The binder covers a patch of the small ribosomal subunit protein bS16, from the Terrabacteria group, where an exposed strand runs beside helices and a short loop. This surface offers backbone hydrogen-bonding groups, small nonpolar side chains and an acidic rim.

The target sequence is: MAVRIRLKRFGAKKQPSYRFVVADSREARNGKYIEALGYYNPMTEPATIVVDAEKTREWIKNGALPTESVRMLLVRAGIWDQVKGGRREGSPAKAAEMAAPNATATEAGRPPEA

The starting binder, a nanobody (VHH), is: QVQLVESGGGLVQAGGSLRLSCAASGRTSSLVTMGWFRQAPGKEREFVAAILTYSGDTYYADSVKGRFTISRDNAKNTVYLQMNSLKPEDTAVYYCAAAKRVYLPPGRPEDYSYWGQGTQVTVSS

Here is the predicted structure of the unmutated complex.
């Protein structure tokens, strides 16, 4: 099971906005996600980028794989070098464990519907 | 936790220069943005400058561009504000601020979680 950090599109046609989300790679692009890490609005001038570096680093440390689009935005936000450093200690199996609902708290582990 | 301590404020004549320092201590590896704000009596806190701690990218308010320079010493977790060509209008309490999230553009005070006590800068004519 691979866990990805990817952009999930929101907003109207011609007015896109995006969230940085952690999701199982088997979920559809517009499907459910585990956790939101921030957002990107390309329509503002200058473009708006908000991202939680600590949470992003933790997911990457535990094996989550950012897409190329996410990586490029993390470089643009100036934190790619910080967050990528966690890859040395993580594995895909650990990120999958973090993503799985806890059997004793299944509803509590579910991310908000988007 | 993170603590911010400013230093370097004081009285200076118009046209002069002053360098402010902000030393960060505690869990400083979580800080991704550091910056300076200022507040004159009776006015709202105003953005001055910010630096992204890992990339080094800098941002300035229009009123200080070309006169002020923000920089960071990575080894010391210290941010500096070099203020040149000072004007009486620069008189204010200057506050150091820091954030754990990247917020671009970085000029809103509400996006910063940590604040110093401030240092007074007074520019006389």
């Amino acid at each position: 099971m691979a866990v990805r950090i990817r952009l999930k599109r929101f907003g109207a046609k011609k007015q896109p906005s995006y969230r940085f989300v952690v999701a199982d790679s088997r979920e559809a692009r517009n499907g459910k996600y585990i956790e939101a890490l921030g957002y990107y609005n390309p329509m503002t001038e200058p473009a708006t980028i908000v991202v939680d570096a600590e949470k992003t680093r933790e997911w990457i440390k535990n094996g989550a794989l950012p897409t190329e689009s996410v990586r490029m935005l993390l470089v643009r936000a100036g934190i790619w070098d910080q967050v990528k450093g966690g890859r040395r200690e993580g594995s895909p199996a650990k990120a999958a464990e973090m993503a799985a609902p806890n059997a004793t708290a299944t509803e509590a582990g579910r991310p908000p519907e988007a | 936790q993170v603590q911010l301590v400013e230093s370097g404020g004081g009285l200076v004549q118009a046209g002069g220069s002053l360098r402010l320092s902000c030393a960060a201590s505690g869990r400083t590896s979580s800080l991704v943005t550091m910056g300076w704000f200022r507040q004159a009596p009776g006015k709202e806190r105003e953005f001055v400058a910010a630096i992204l701690t890992y990339s080094g990218d800098t941002y300035y308010a229009d009123s200080v561009k070309g006169r002020f320079t923000i920089s960071r010493d990575n080894a010391k977790n210290t941010v500096y504000l070099q203020m040149n060509s000072l004007k009486p209008e620069d008189t204010a309490v200057y506050y150091c601020a820091a954030a754990k999230r990247v917020y671009l553009p970085p000029g809103r005070p509400e996006d910063y979680s940590y604040w110093g006590q401030g240092t007074q800068v007074t520019v006389s004519s």

Residues are numbered sequentially along each chain, without an antibody numbering scheme. All structures and outcomes here are computed predictions, and none is a laboratory measurement.

At the start, the binder's CDR3 lies along the target strand, with V102 and L104 forming backbone hydrogen bonds to target V51 and I49. Binder K100 and R101 make salt bridges to target E54 and D52, while CDR2 rests against target G78 and Q82. Each step alters the parent, meaning the best design so far, and is compared with it.

## Step 1: CDR2 position 55

S55L is expected to weaken the complex with the target. The parent's serine lies against target G78, whereas the leucine variant has no reliable pose. Glycine lets a partner come close to the backbone, and a side chain as long as leucine may not fit that approach. Serine stays.

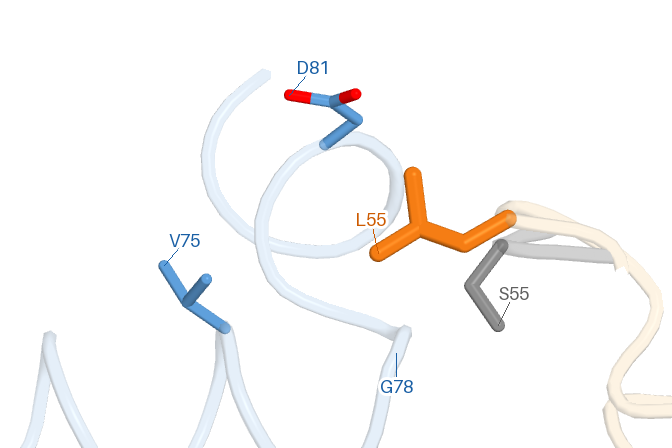
S55L near target V75, G78 and D81, with the variant laid onto the parent's pose, the old side chain gray, the new one orange and target residues blue. Here and below, any dashes link polar atoms that lie close in one sampled model; the discussion ignores those that don't recur across predictions.

## Step 2: CDR2 position 54

Carrying Y54Q, the binder is predicted to attach less firmly. The tyrosine rests on target Q82, and with glutamine the binder's placement becomes uncertain. A flexible amide is probably a poor substitute for the broad, rigid face of a ring, and the swap is dropped.

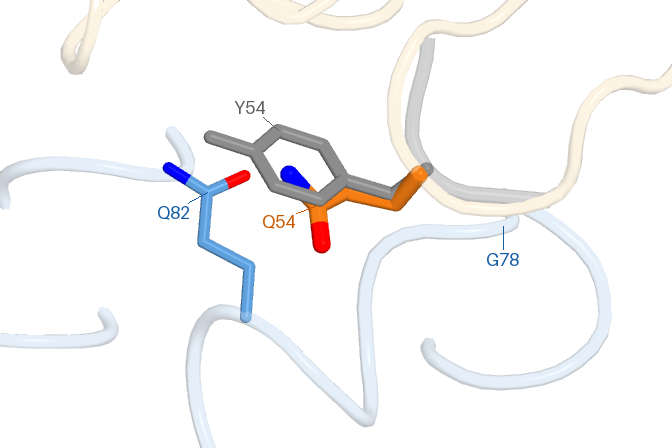
Y54Q beside target G78 and Q82.

## Step 3: CDR3 position 101

The binder is changed by R101K, and the modelled result is stronger binding. Arginine touches target V51 and forms a salt bridge with D52. Lysine, in a shifted pose, only packs against D52. The contacts do not explain the gain, but they suggest that this salt bridge is dispensable. R101K enters the parent.

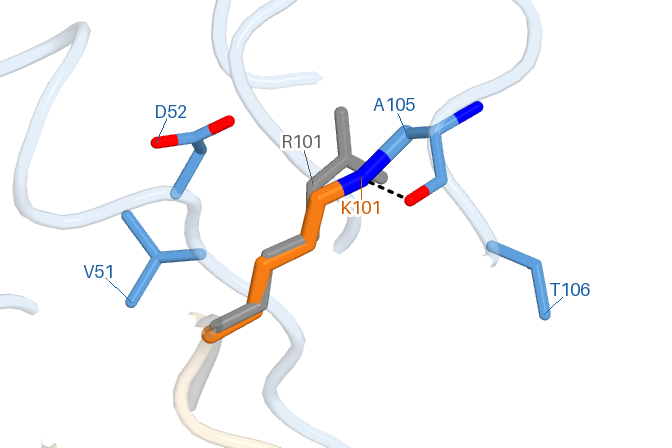
R101K near target V51, D52, A105 and T106, with the old binder laid onto the new pose.

## Step 4: Positions 101, 104 and 113

Versus the parent, K101R+L104T+S113N is probably a much weaker binder. No dependable pose remains. The parent's L104 hydrogen-bonds to the backbone of target I49 and nestles against I49 and A77, a nonpolar site that a short, polar threonine may fill poorly. The variant also undoes the previous gain and alters S113, which has no steady contact, so the cause is not isolated. All are discarded.

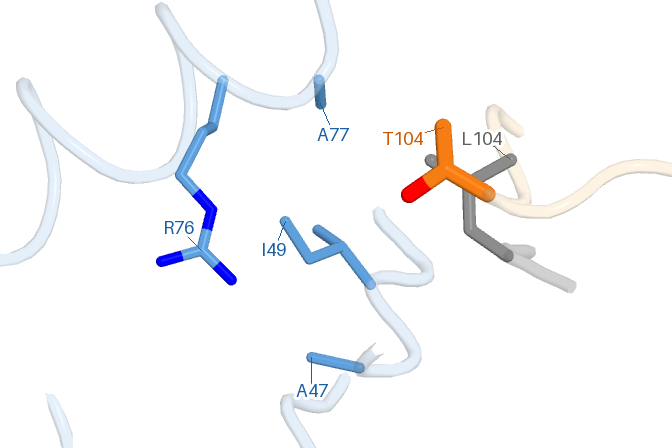
L104T among target A47, I49, R76 and A77.

## Step 5: Positions 29, 52 and 113

S29N+L52Y+S113D seems, in the prediction, to diminish affinity sharply. Neither serine engages the target steadily, and binder L52 only grazes target A77 and G78. The variant cannot be placed with confidence. A tyrosine might crowd that edge, though the other swaps could equally disturb the loops. The parent stands.

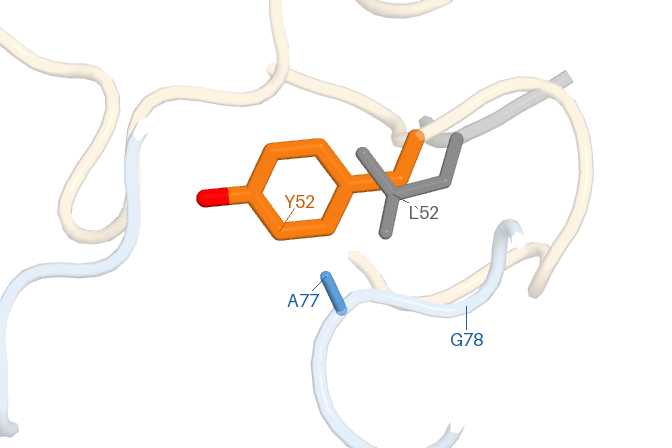
L52Y beside target A77 and G78.

## Step 6: CDR2 position 55

S55H is expected to weaken the complex greatly. Serine's contact with target G78 gives way to an unresolved pose. As with leucine, the likely difficulty is a side chain that reaches too far for such a close approach, here with a rigid ring. Histidine is not kept.

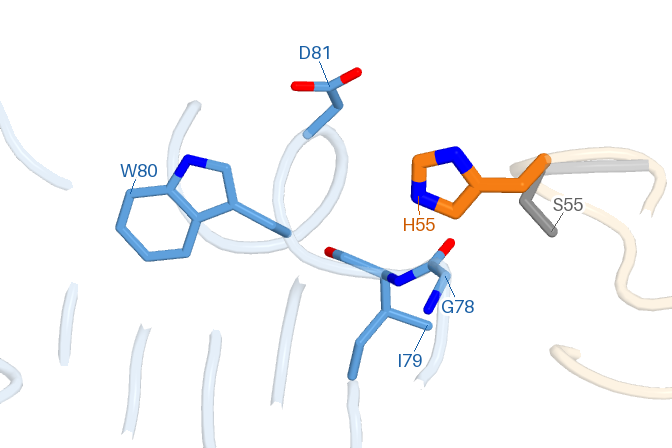
S55H near target G78, I79, W80 and D81, with the variant laid onto the parent's pose.

## Step 7: Positions 103, 105 and 113

With Y103S+P105V+S113L, the binder is predicted to hold far less firmly. In the parent, Y103 covers target V50 and P105 meets target P46, while S113 makes no lasting contact. The variant finds no convincing pose. Losing an aromatic face and proline's backbone restraint could both matter, but their effects cannot be separated. The set is rejected.

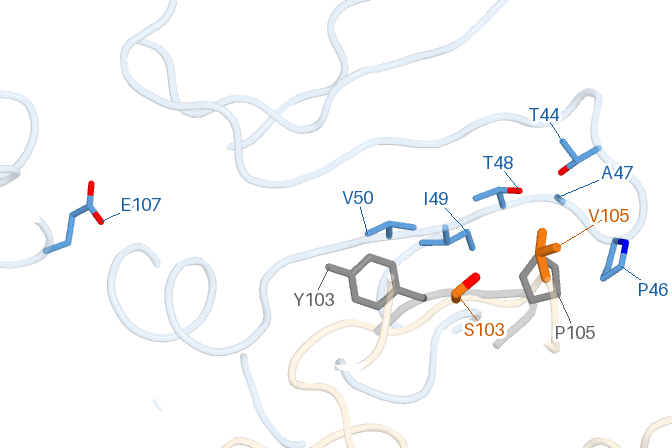
Y103S and P105V along target P46, T48, I49 and V50.

## Step 8: CDR3 position 101

The swap K101M has essentially no net effect on computed binding. Methionine keeps lysine's packing against target D52 and also touches V51. Since a neutral chain of similar length does about as well, a positive charge appears unnecessary here. With no gain, lysine remains.

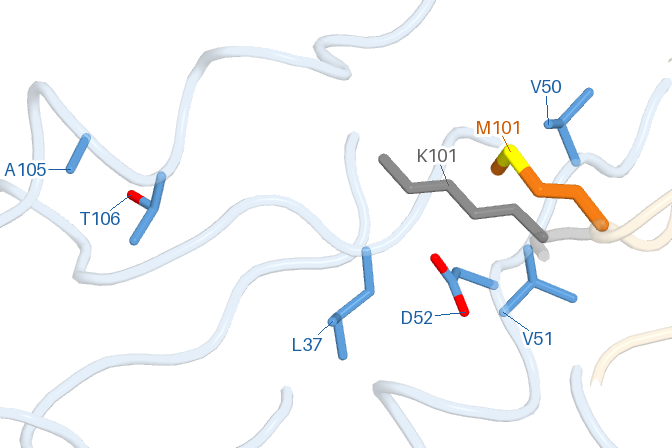
K101M beside target V50, V51 and D52.

## Step 9: CDR3 position 102

Versus the parent, the V102L variant is predicted to be the stronger binder. Leucine retains valine's backbone hydrogen bond and packing with target V51, and reaches target I79 as well. The pose shifts, bringing binder V32 against I79 and binder L52 against G78. The extra carbon plausibly fills the nonpolar space between strand and helix more fully. V102L is carried forward.

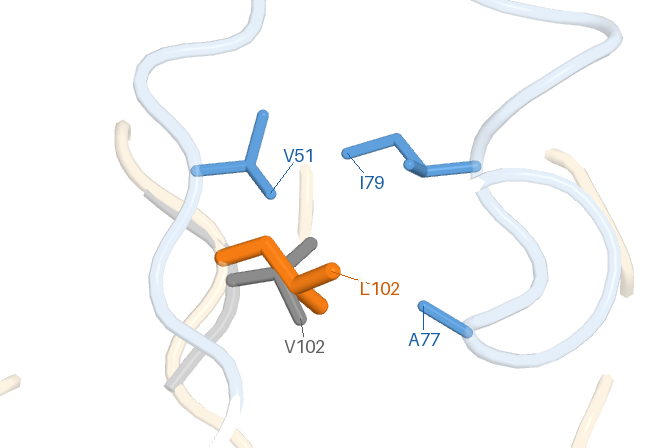
V102L among target V51, A77 and I79.

## Step 10: CDR3 position 101

K101E appears to cut modelled affinity steeply. Where lysine packs against target D52, glutamate puts a negative charge close to another. Because neutral methionine is tolerated, repulsion is a likelier explanation than loss of the positive charge. The parent keeps lysine.

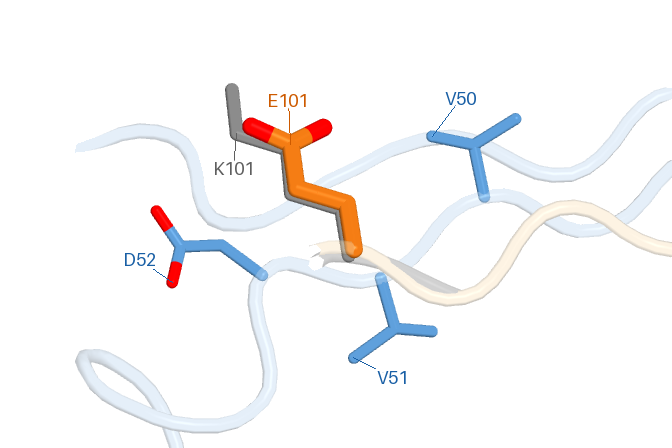
K101E beside target V50, V51 and D52.

## Step 11: Positions 31, 52 and 101

L31S+L52V+K101R is expected to leave the complex much weaker. Binder position 31 loses its faint touch on target Q82, and the shorter V52 merely brushes target A77, G78 and I79 where leucine packed on G78. Binder L102 trades its packing on target V51 for A77. Arginine restores the salt bridge to D52, yet this apparently cannot make up for the changes taken together. None is retained.

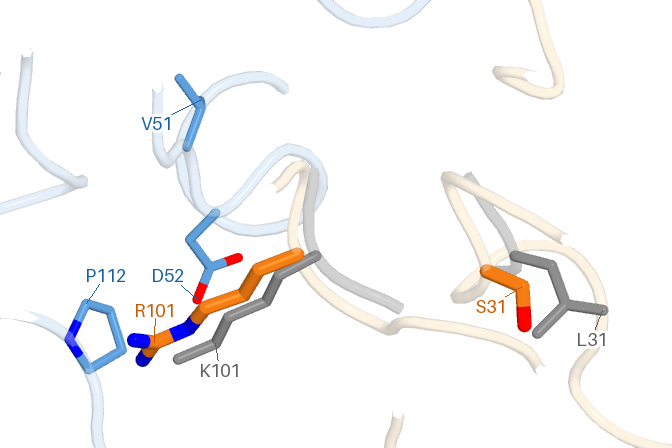
K101R and L31S with target V51, D52 and P112.

## Step 12: CDR3 position 102

Carrying L102Y, the binder is predicted to attach less firmly. Tyrosine keeps the backbone bond to target V51 and the contact with I79. It stops packing on V51, reaches A53, Q82 and V83, and hydrogen-bonds to Q82. The pose moves, however, so binder V32 leaves I79, and binder L52 and S55 leave G78. The ring seems to gain its own contacts at its neighbors' expense, and leucine stays.

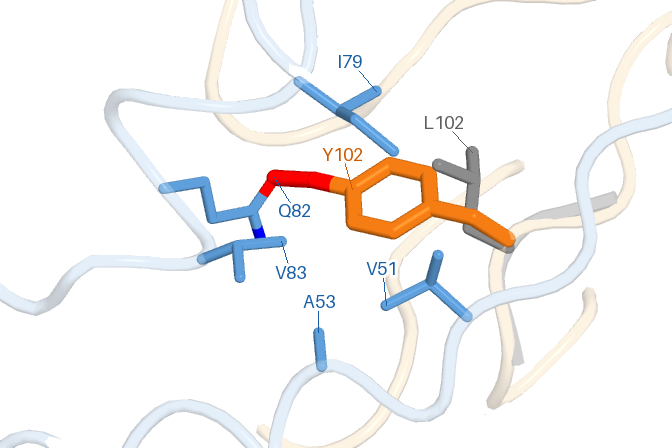
L102Y among target V51, A53, I79, Q82 and V83, with the old binder laid onto the new pose.

## Step 13: CDR3 position 104

The binder is changed by L104F, and a severe loss of binding is predicted. Leucine bonds to the backbone of target I49 and lies against A77, but phenylalanine yields no trustworthy pose. Both residues are nonpolar, so shape is the probable issue, with a flat ring ill suited to this recess. The swap is dropped.

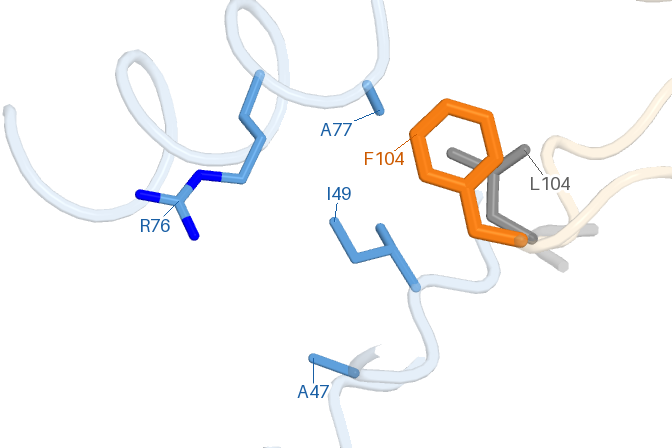
L104F among target A47, I49, R76 and A77.

## Step 14: Positions 55, 102 and 104

Compared with the parent, S55V+L102S+L104Y is probably a far weaker binder. Its pose is undetermined. Serine removes the nonpolar bulk that L102 sets against target V51 and I79, and tyrosine puts a ring at binder position 104, where phenylalanine fares badly. Either could suffice, so little can be inferred about valine next to target G78. The parent is unchanged.

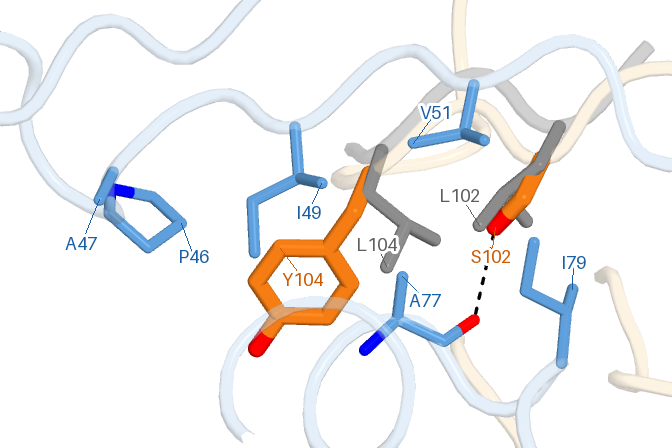
L102S and L104Y near target I49, V51, A77 and I79.

## Step 15: CDR1 position 32

V32Q seems to leave predicted affinity about intact. Valine's packing on target I79 is exchanged for a hydrogen bond from glutamine to target Q82. As the pose shifts, binder L52 stops packing on G78 and L102 on V51. The polar gain may roughly balance these losses, and valine is retained.

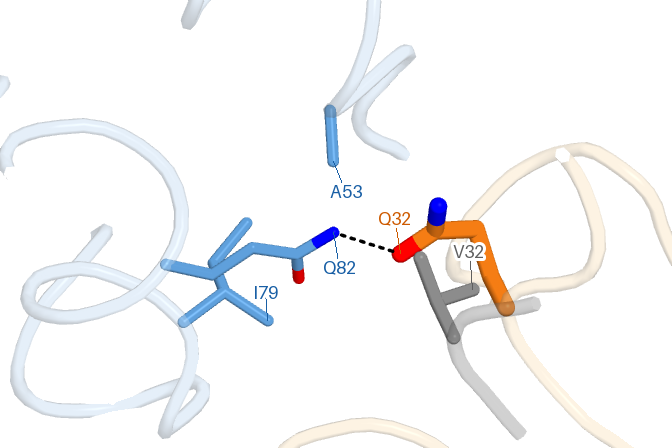
V32Q near target A53, I79 and Q82.

## Step 16: Positions 53, 101 and 104

T53S+K101R+L104V is expected to weaken the complex substantially. The variant has no well-defined pose. Binder T53 has no steady contact to lose, arginine has already done less well than lysine beside target D52, and valine may be too short to replace L104 against target A77. Their separate contributions are unknown, and none is kept.

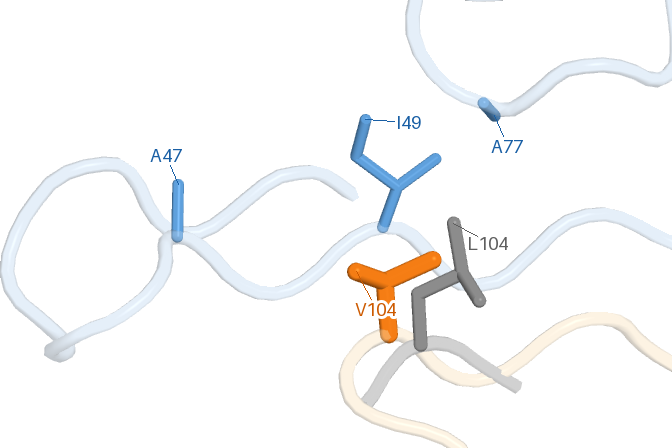
L104V beside target A47, I49 and A77.

## Step 17: Positions 55, 57 and 101

With S55V+D57R+K101I, the binder is predicted to attach more firmly. Valine preserves serine's contact with target G78, perhaps because it is shorter than leucine or histidine. Binder D57 only skims G78, whereas arginine extends to hydrogen-bond with the backbone of target R76. Isoleucine keeps lysine's packing on D52 and adds target A108. Meanwhile, binder L52 and L102 give up packing on G78 and V51, respectively. No swap can be credited alone, and all three enter the parent.

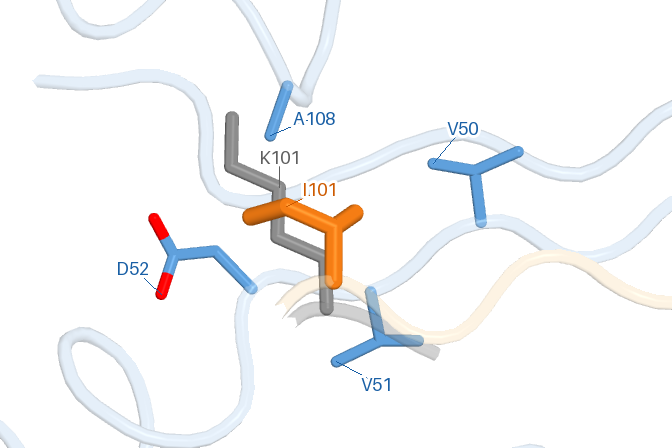
K101I near target V50, V51, D52 and A108.

## Step 18: Positions 57, 103 and 104

The binder is changed by R57S+Y103F+L104V, and computed binding is heavily impaired. No secure pose emerges. Serine is probably too short for arginine's bond to target R76, phenylalanine removes the hydroxyl from the ring on target V50, and valine shortens the side chain against I49 and A77. Any of these may contribute, and the set is discarded.

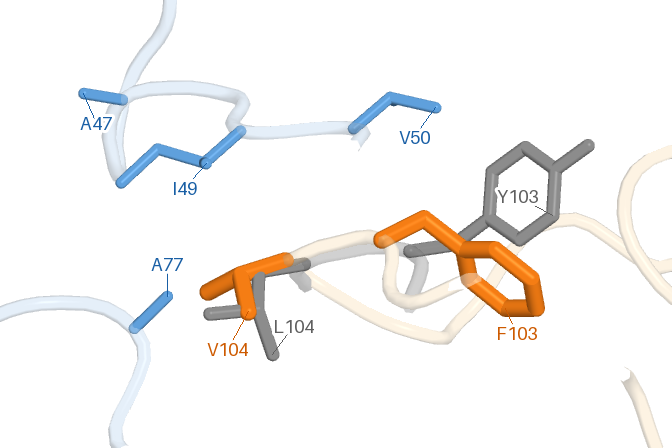
L104V and Y103F beside target A47, I49, V50 and A77.

## Step 19: Positions 30, 102 and 105

Versus the parent, S30T+L102N+P105L is predicted to be much the weaker binder. Its placement is again uncertain. Binder S30 has only a glancing contact with target E54, but L102 packs against I79 and P105 against P46. A polar amide in the nonpolar site and the loss of proline's rigidity are both plausible causes. The parent stands.

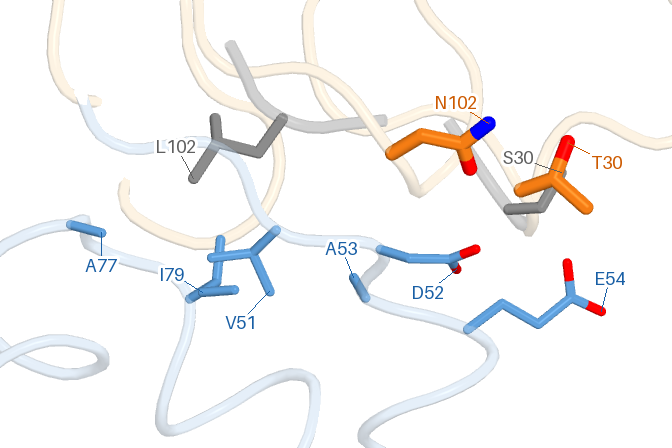
L102N and S30T near target V51, E54, A77 and I79, with the variant laid onto the parent's pose.

## The resulting design

The best design overall comes from step 17 and differs from the start by S55V+D57R+R101I+V102L. It is predicted to bind far better than the start, with a confidently modelled interface.

Its sequence is: QVQLVESGGGLVQAGGSLRLSCAASGRTSSLVTMGWFRQAPGKEREFVAAILTYVGRTYYADSVKGRFTISRDNAKNTVYLQMNSLKPEDTAVYYCAAAKILYLPPGRPEDYSYWGQGTQVTVSS

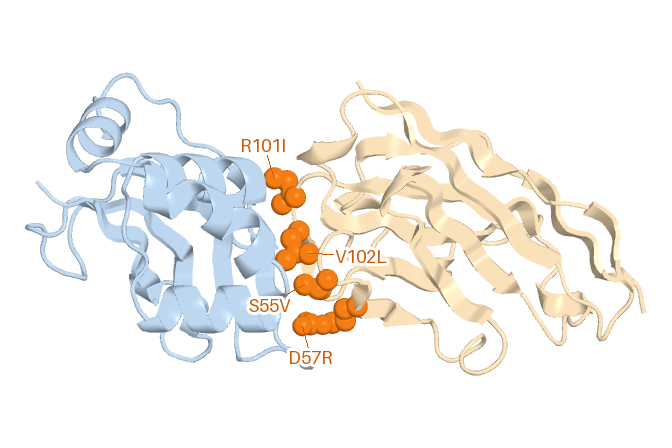
The whole final complex, with the target pale blue, the binder pale orange and side chains that differ from the start as orange spheres.

## What the target asks of a binder

The predictions favor a CDR3 paired with the target strand, through backbone hydrogen bonds from binder positions 102 and 104 to target V51 and I49. Leucine is preferred at both. At 102 it reaches target I79 and outperforms valine and tyrosine. At 104 it fits against I49 and A77, and every replacement fares badly, although only phenylalanine is tested alone. Binder Y103 over target V50 and P105 against P46 appear worth keeping, on evidence from combined swaps only.

Beside target D52, binder position 101 accepts lysine, methionine or, in combination, isoleucine, and seems to need no salt bridge. In CDR2, the predictions favor tyrosine at 54 against target Q82 and a compact serine or valine at 55 against G78. Arginine at 57, reaching the backbone of target R76, belongs to the best combination, though its own contribution is not isolated.

The modelled outcomes argue against an acid at binder position 101, long or ring-shaped side chains at 55, and aromatic rings at 102 or 104. Small polar residues at those last two positions also look unfavorable, with less direct evidence.